User: How can an antibody grip a mostly helical surface where acidic side chains lie among exposed hydrophobic ones? The target is an RNA polymerase sigma factor 70 region 4 type 2 domain-containing protein from Nitrospinota, possibly just one domain of it.

Target sequence: MNETTTVANLDELGIVPGNMEKESWLDCLAEGIDDLPVTERLIISLFYYEGLTIQEIALVLEMAEPEVSKIHYDTVLELLKR

Starting Fv: VH: QVQLQESGPGLVKPSETLSLTCTVSGFSVSRSFLHWVRQAPGKGLEWLGVIRGNGKTDYNTPFTSRLTISVDTSKNQFSLKLSSVTAADTAVYYCARTPDNPFDHWGQGTLVTVSS VL: EIVLTQSPDFQSVTPKEKVTITCRASQSLYFFLHWYQQKPDQSPKLLIKHASTLASGIPSRFSGSGSGTDFTLTINSLEAEDAATYYCQQEFTYPYTFGQGTKLEIK

Model: It has to cover the hydrophobic groups without burying charges unpartnered. All structures and outcomes here are computed, not measured. Numbering is sequential along each chain; H: and L: mark the antibody's heavy and light chains, and target residues have no prefix. Each mutant is compared with the reference, the best design so far.

User: Is H:F33Y an improvement over the start?

Model: No, it's a predicted step backward. In CDR-H1, the phenylalanine rests against Q55, L59 and E65. The tyrosine mutant cannot be placed reliably, leaving the cause unclear.

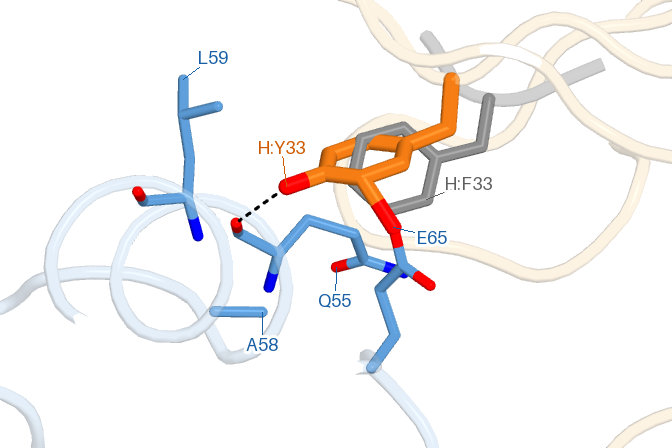
H:F33Y near Q55, L59 and E65, with the old side chain gray, the new one orange and target residues blue. Here and below, any dashes link polar atoms that lie close in one sampled model; some don't hold up in repeat predictions, and the text doesn't count them.

User: What is the expected outcome of H:N101D?

Model: Probably much weaker binding. This CDR-H3 asparagine has no stable target contact, and the mutant's pose is uncertain. Added negative charge may be unwelcome near this acidic surface.

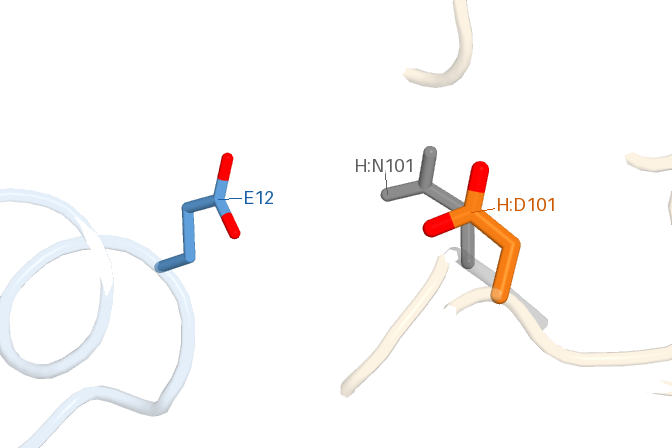
H:N101D, shown with E12.

User: Can L:F31I be regarded as beneficial?

Model: Yes, the predicted gain is large, and this becomes the reference. The CDR-L1 phenylalanine lies against L13, I15 and Y73. Isoleucine keeps only L13 and Y73, while H:R52 loses contact with L59. A smaller, branched side chain may fit this hydrophobic patch more comfortably.

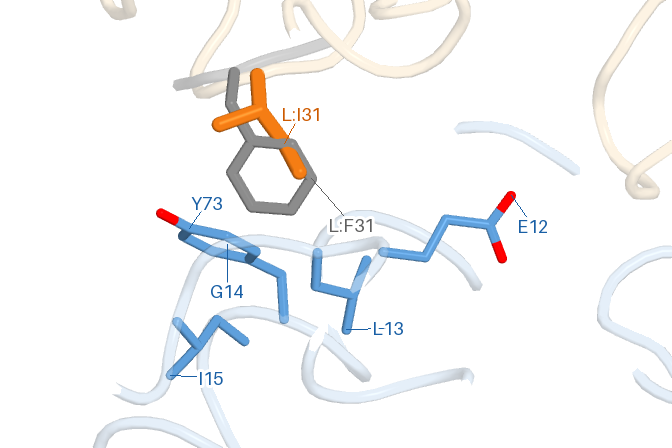
L:F31I beside L13, I15 and Y73.

User: On this reference, does H:F33Y push affinity up or down?

Model: Down, in the prediction. Tyrosine hydrogen-bonds to E65 and the Q55 backbone but gives up phenylalanine's contact with L59. The new bonds may not repay the cost of taking a hydroxyl out of water.

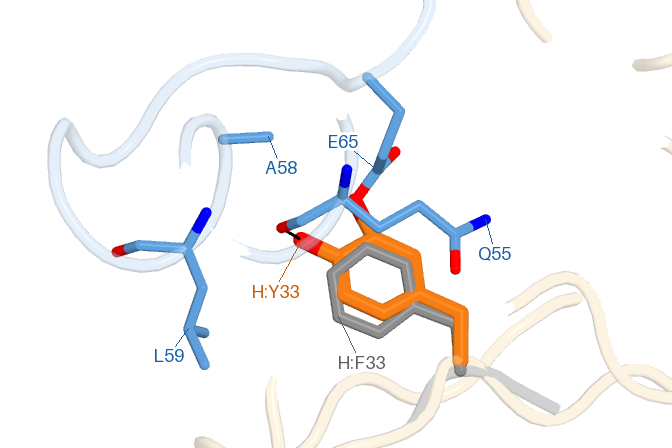
H:F33Y with Q55, A58, L59 and E65.

User: Should L:Y94H be avoided?

Model: Yes, predicted binding drops sharply. This CDR-L3 tyrosine hydrogen-bonds to E65 and leans on P66. The shorter histidine may fail to reproduce that fit, though there is no dependable model of its contacts.

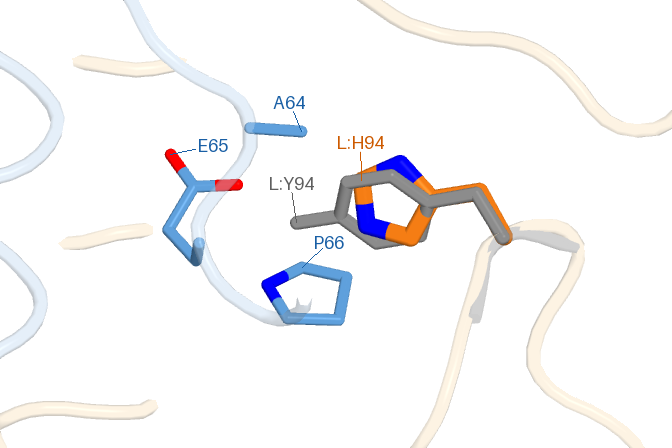
L:Y94H overlaid on the reference pose, near A64, E65 and P66.

User: In what direction, if any, would L:F92Y move binding?

Model: It is expected to stay put. Either ring at this CDR-L3 position lies against K70, suggesting the hydroxyl adds little. H:R52 regains L59 and the H:P99 backbone bonds to Q55, without evident benefit. Phenylalanine stays.

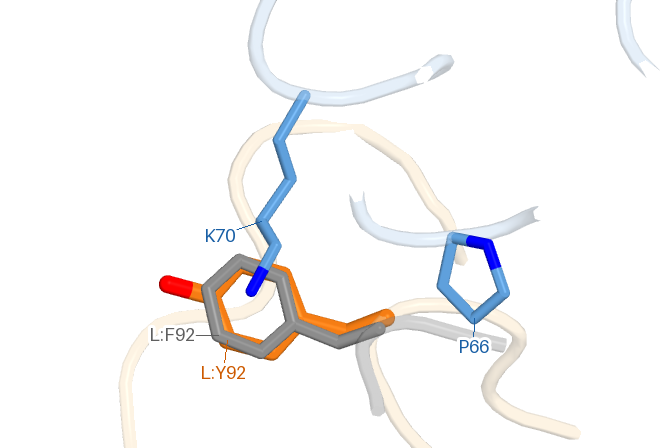
L:F92Y beside P66 and K70.

User: Does L:T93M improve on the reference?

Model: No, it's a computed step backward. Threonine and methionine both merely graze P66 from CDR-L3, so the contacts don't explain the loss.

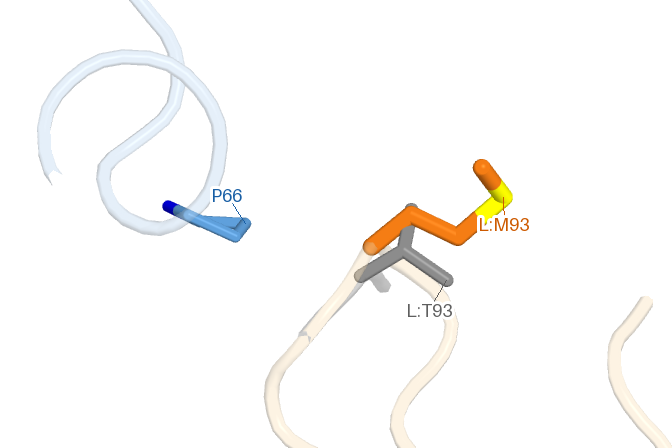
L:T93M near P66.

User: What should be expected of H:N101G?

Model: Probably unchanged binding, so asparagine stays. Neither residue steadily engages the target. Elsewhere, new contacts with Q55 and A58 may offset the lost bonds from H:R52 and L:Y94 to E65. Glycine's neutrality suggests that aspartate's problem is its charge rather than the missing amide.

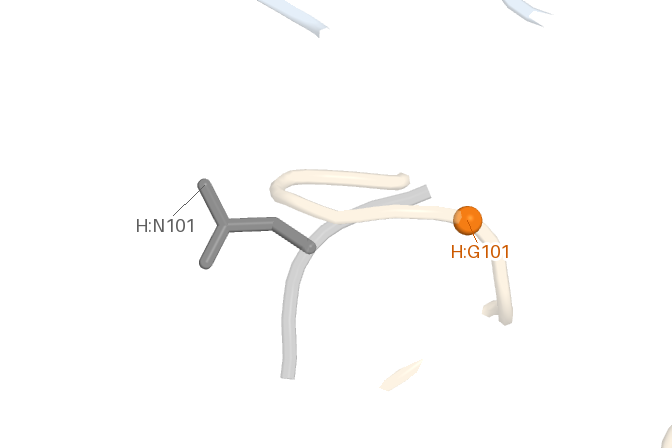
H:N101G, with the reference overlaid on the new pose and no target residue close enough to draw.

User: Is H:D100Y beneficial for engaging the target?

Model: No, it is predicted to be strongly detrimental. The CDR-H3 aspartate only brushes Q55, and the mutant has no trustworthy pose. A bulky ring might crowd the interface here.

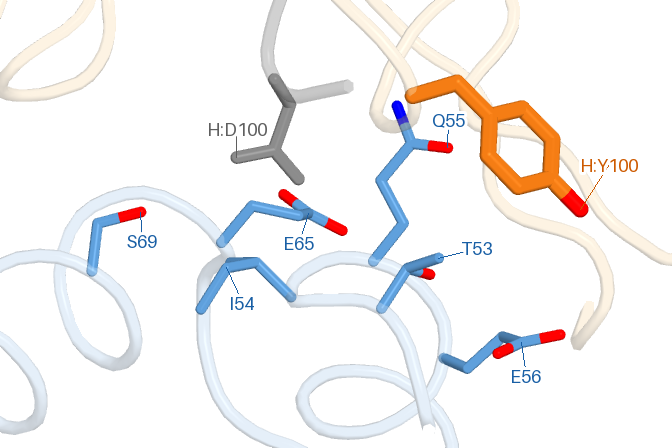
H:D100Y overlaid on the reference pose, near I54, Q55 and E65.

User: What's your opinion of L:E91A: affinity up or down?

Model: Up, by prediction, making this the reference. In CDR-L3, glutamate skims P66 and S69, and alanine only P66. The pose shifts: H:F33 gains A58 and bonds through its backbone to Q55, while H:R52 trades its E65 salt bridge for packing against L59. H:N54 leaves L59, and L:Y94 loses its bond to E65. Removing a negative charge facing an acidic target plausibly helps.

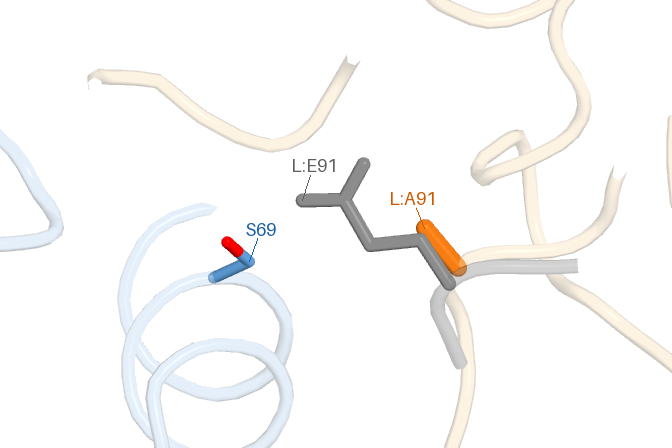
L:E91A beside S69.

User: Is L:L54I a change to avoid?

Model: Not necessarily; it's modelled as neutral. Neither side chain at this CDR-L2 position holds a target contact, and leucine stays.

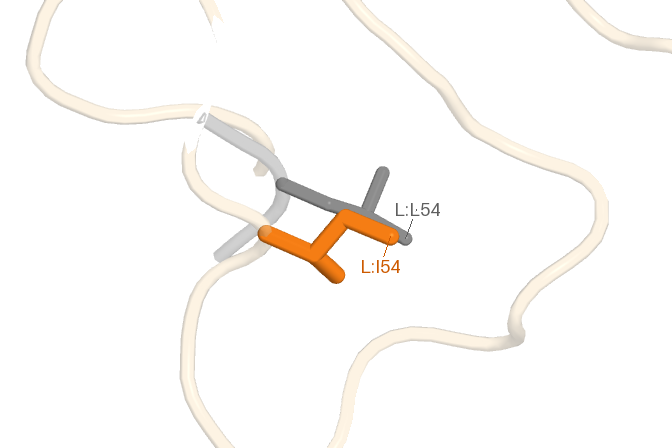
L:L54I, with no target residue near enough to show.

User: Which way, if any, would L:S52G move binding?

Model: Neither way, according to the prediction. The CDR-L2 serine's glancing contact with A8 disappears with glycine and seems to matter little. Serine stays.

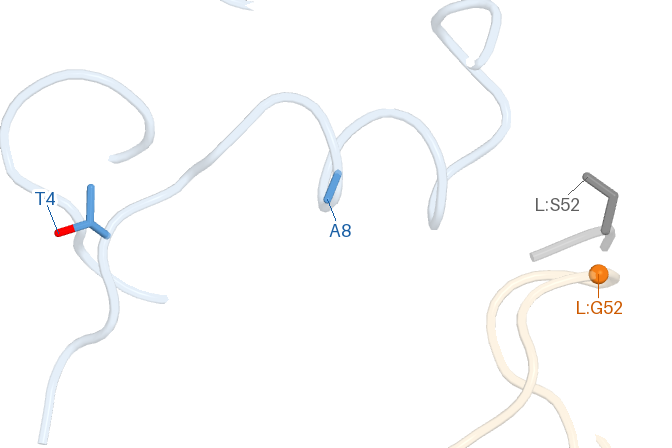
L:S52G with T4 and A8.

User: Is H:T98S an improvement?

Model: No, it's computed to be on par. Both side chains hydrogen-bond to E65 from CDR-H3, so threonine's methyl group appears dispensable. The reference stands.

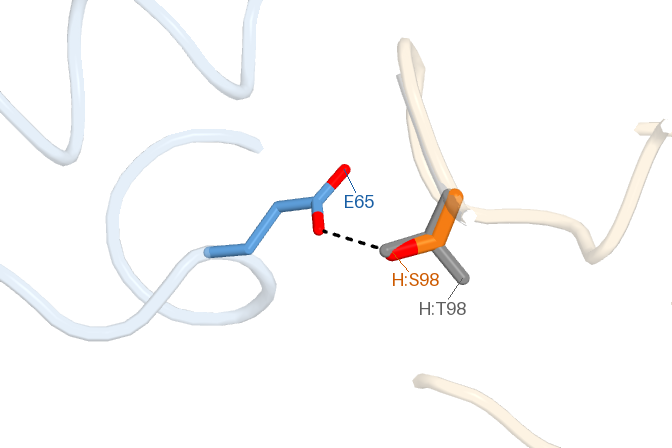
H:T98S beside E65.

User: What outcome is expected for H:P99Y?

Model: Probably improved binding, and it becomes the reference. This CDR-H3 proline makes backbone-to-backbone hydrogen bonds with I54 and Q55, whereas tyrosine settles against T53. The H:D100 backbone now bonds to Q55, and that of H:F33 lets go. The gain could come from the ring's packing or a less constrained loop.

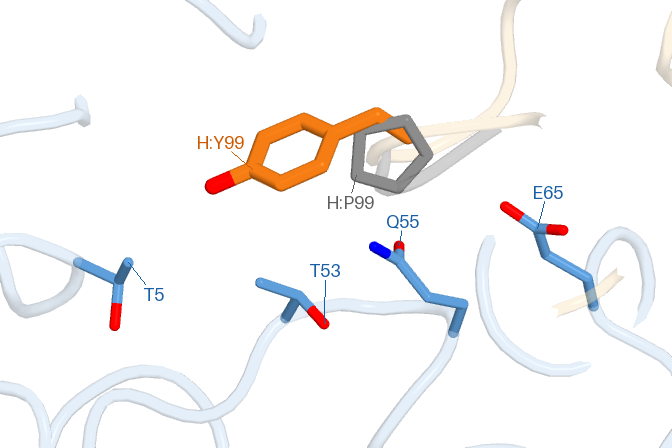
H:P99Y near T53, Q55 and E65.

User: Can H:F33Y be considered beneficial in this setting?

Model: No, it is again predicted to be detrimental. Both rings contact Q55, A58, L59 and E65, and tyrosine adds a hydrogen bond to the M63 backbone. Burying the hydroxyl may still cost more than the bond returns.

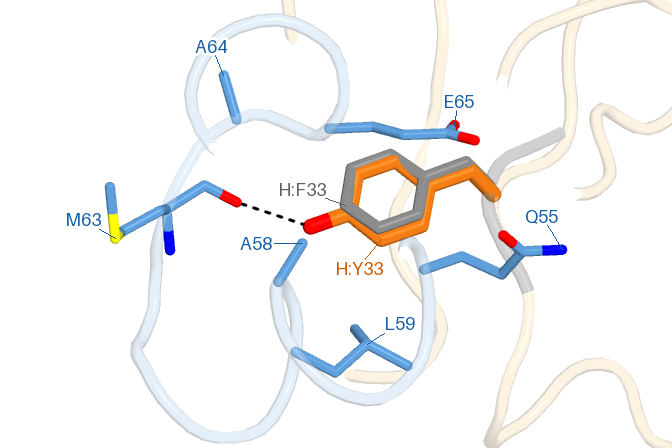
H:F33Y among Q55, A58, L59, M63 and E65.

User: Does H:R52S push affinity up or down?

Model: Neither direction, it seems from the model. The CDR-H2 arginine lies along L59 and bonds to the M63 backbone, while serine scarcely reaches L59. Those contacts apparently bring little net benefit, though arginine stays.

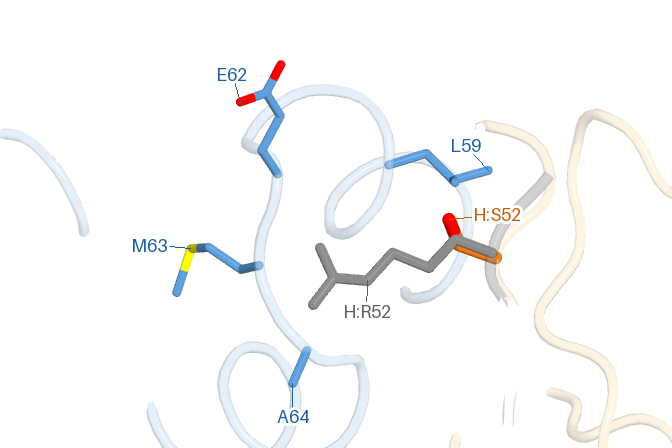
H:R52S near L59, E62 and M63.

User: Which design comes out best overall?

Model: The one carrying L:F31I, L:E91A and H:P99Y. It is predicted to bind far better than the start, with moderate confidence in the modelled interface.

Its sequence: VH: QVQLQESGPGLVKPSETLSLTCTVSGFSVSRSFLHWVRQAPGKGLEWLGVIRGNGKTDYNTPFTSRLTISVDTSKNQFSLKLSSVTAADTAVYYCARTYDNPFDHWGQGTLVTVSS VL: EIVLTQSPDFQSVTPKEKVTITCRASQSLYIFLHWYQQKPDQSPKLLIKHASTLASGIPSRFSGSGSGTDFTLTINSLEAEDAATYYCQQAFTYPYTFGQGTKLEIK

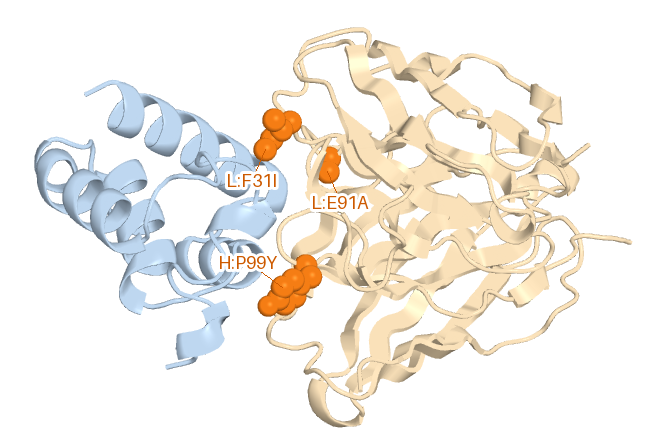
The whole final complex, with the target pale blue, the antibody pale orange and side chains that differ from the start as orange spheres.

User: What does this target want from a binder?

Model: The predictions favor a largely aromatic interface. H:F33 covers the patch around A58 and L59, H:Y99 meets T53, and L:Y94 and L:Y96 rest on P66. L:Y30, L:F32 and L:F92 gather around K70, with tyrosine serving equally at L:92. Beside Y73, isoleucine is preferred to phenylalanine at L:31, and small, neutral alanine is preferred to glutamate at L:91.

Polar groups complete the modelled site. Threonine or serine at H:98 partners E65, while H:R31 and L:K49 form salt bridges with E56 and E12, respectively, although no mutant tests those bridges.

The predictions argue against tyrosine at H:33 or H:100, aspartate at H:101, methionine at L:93 and histidine at L:94. Overall, they appear to favor well-fitted nonpolar packing and less negative charge near the site over simply adding hydrogen bonds.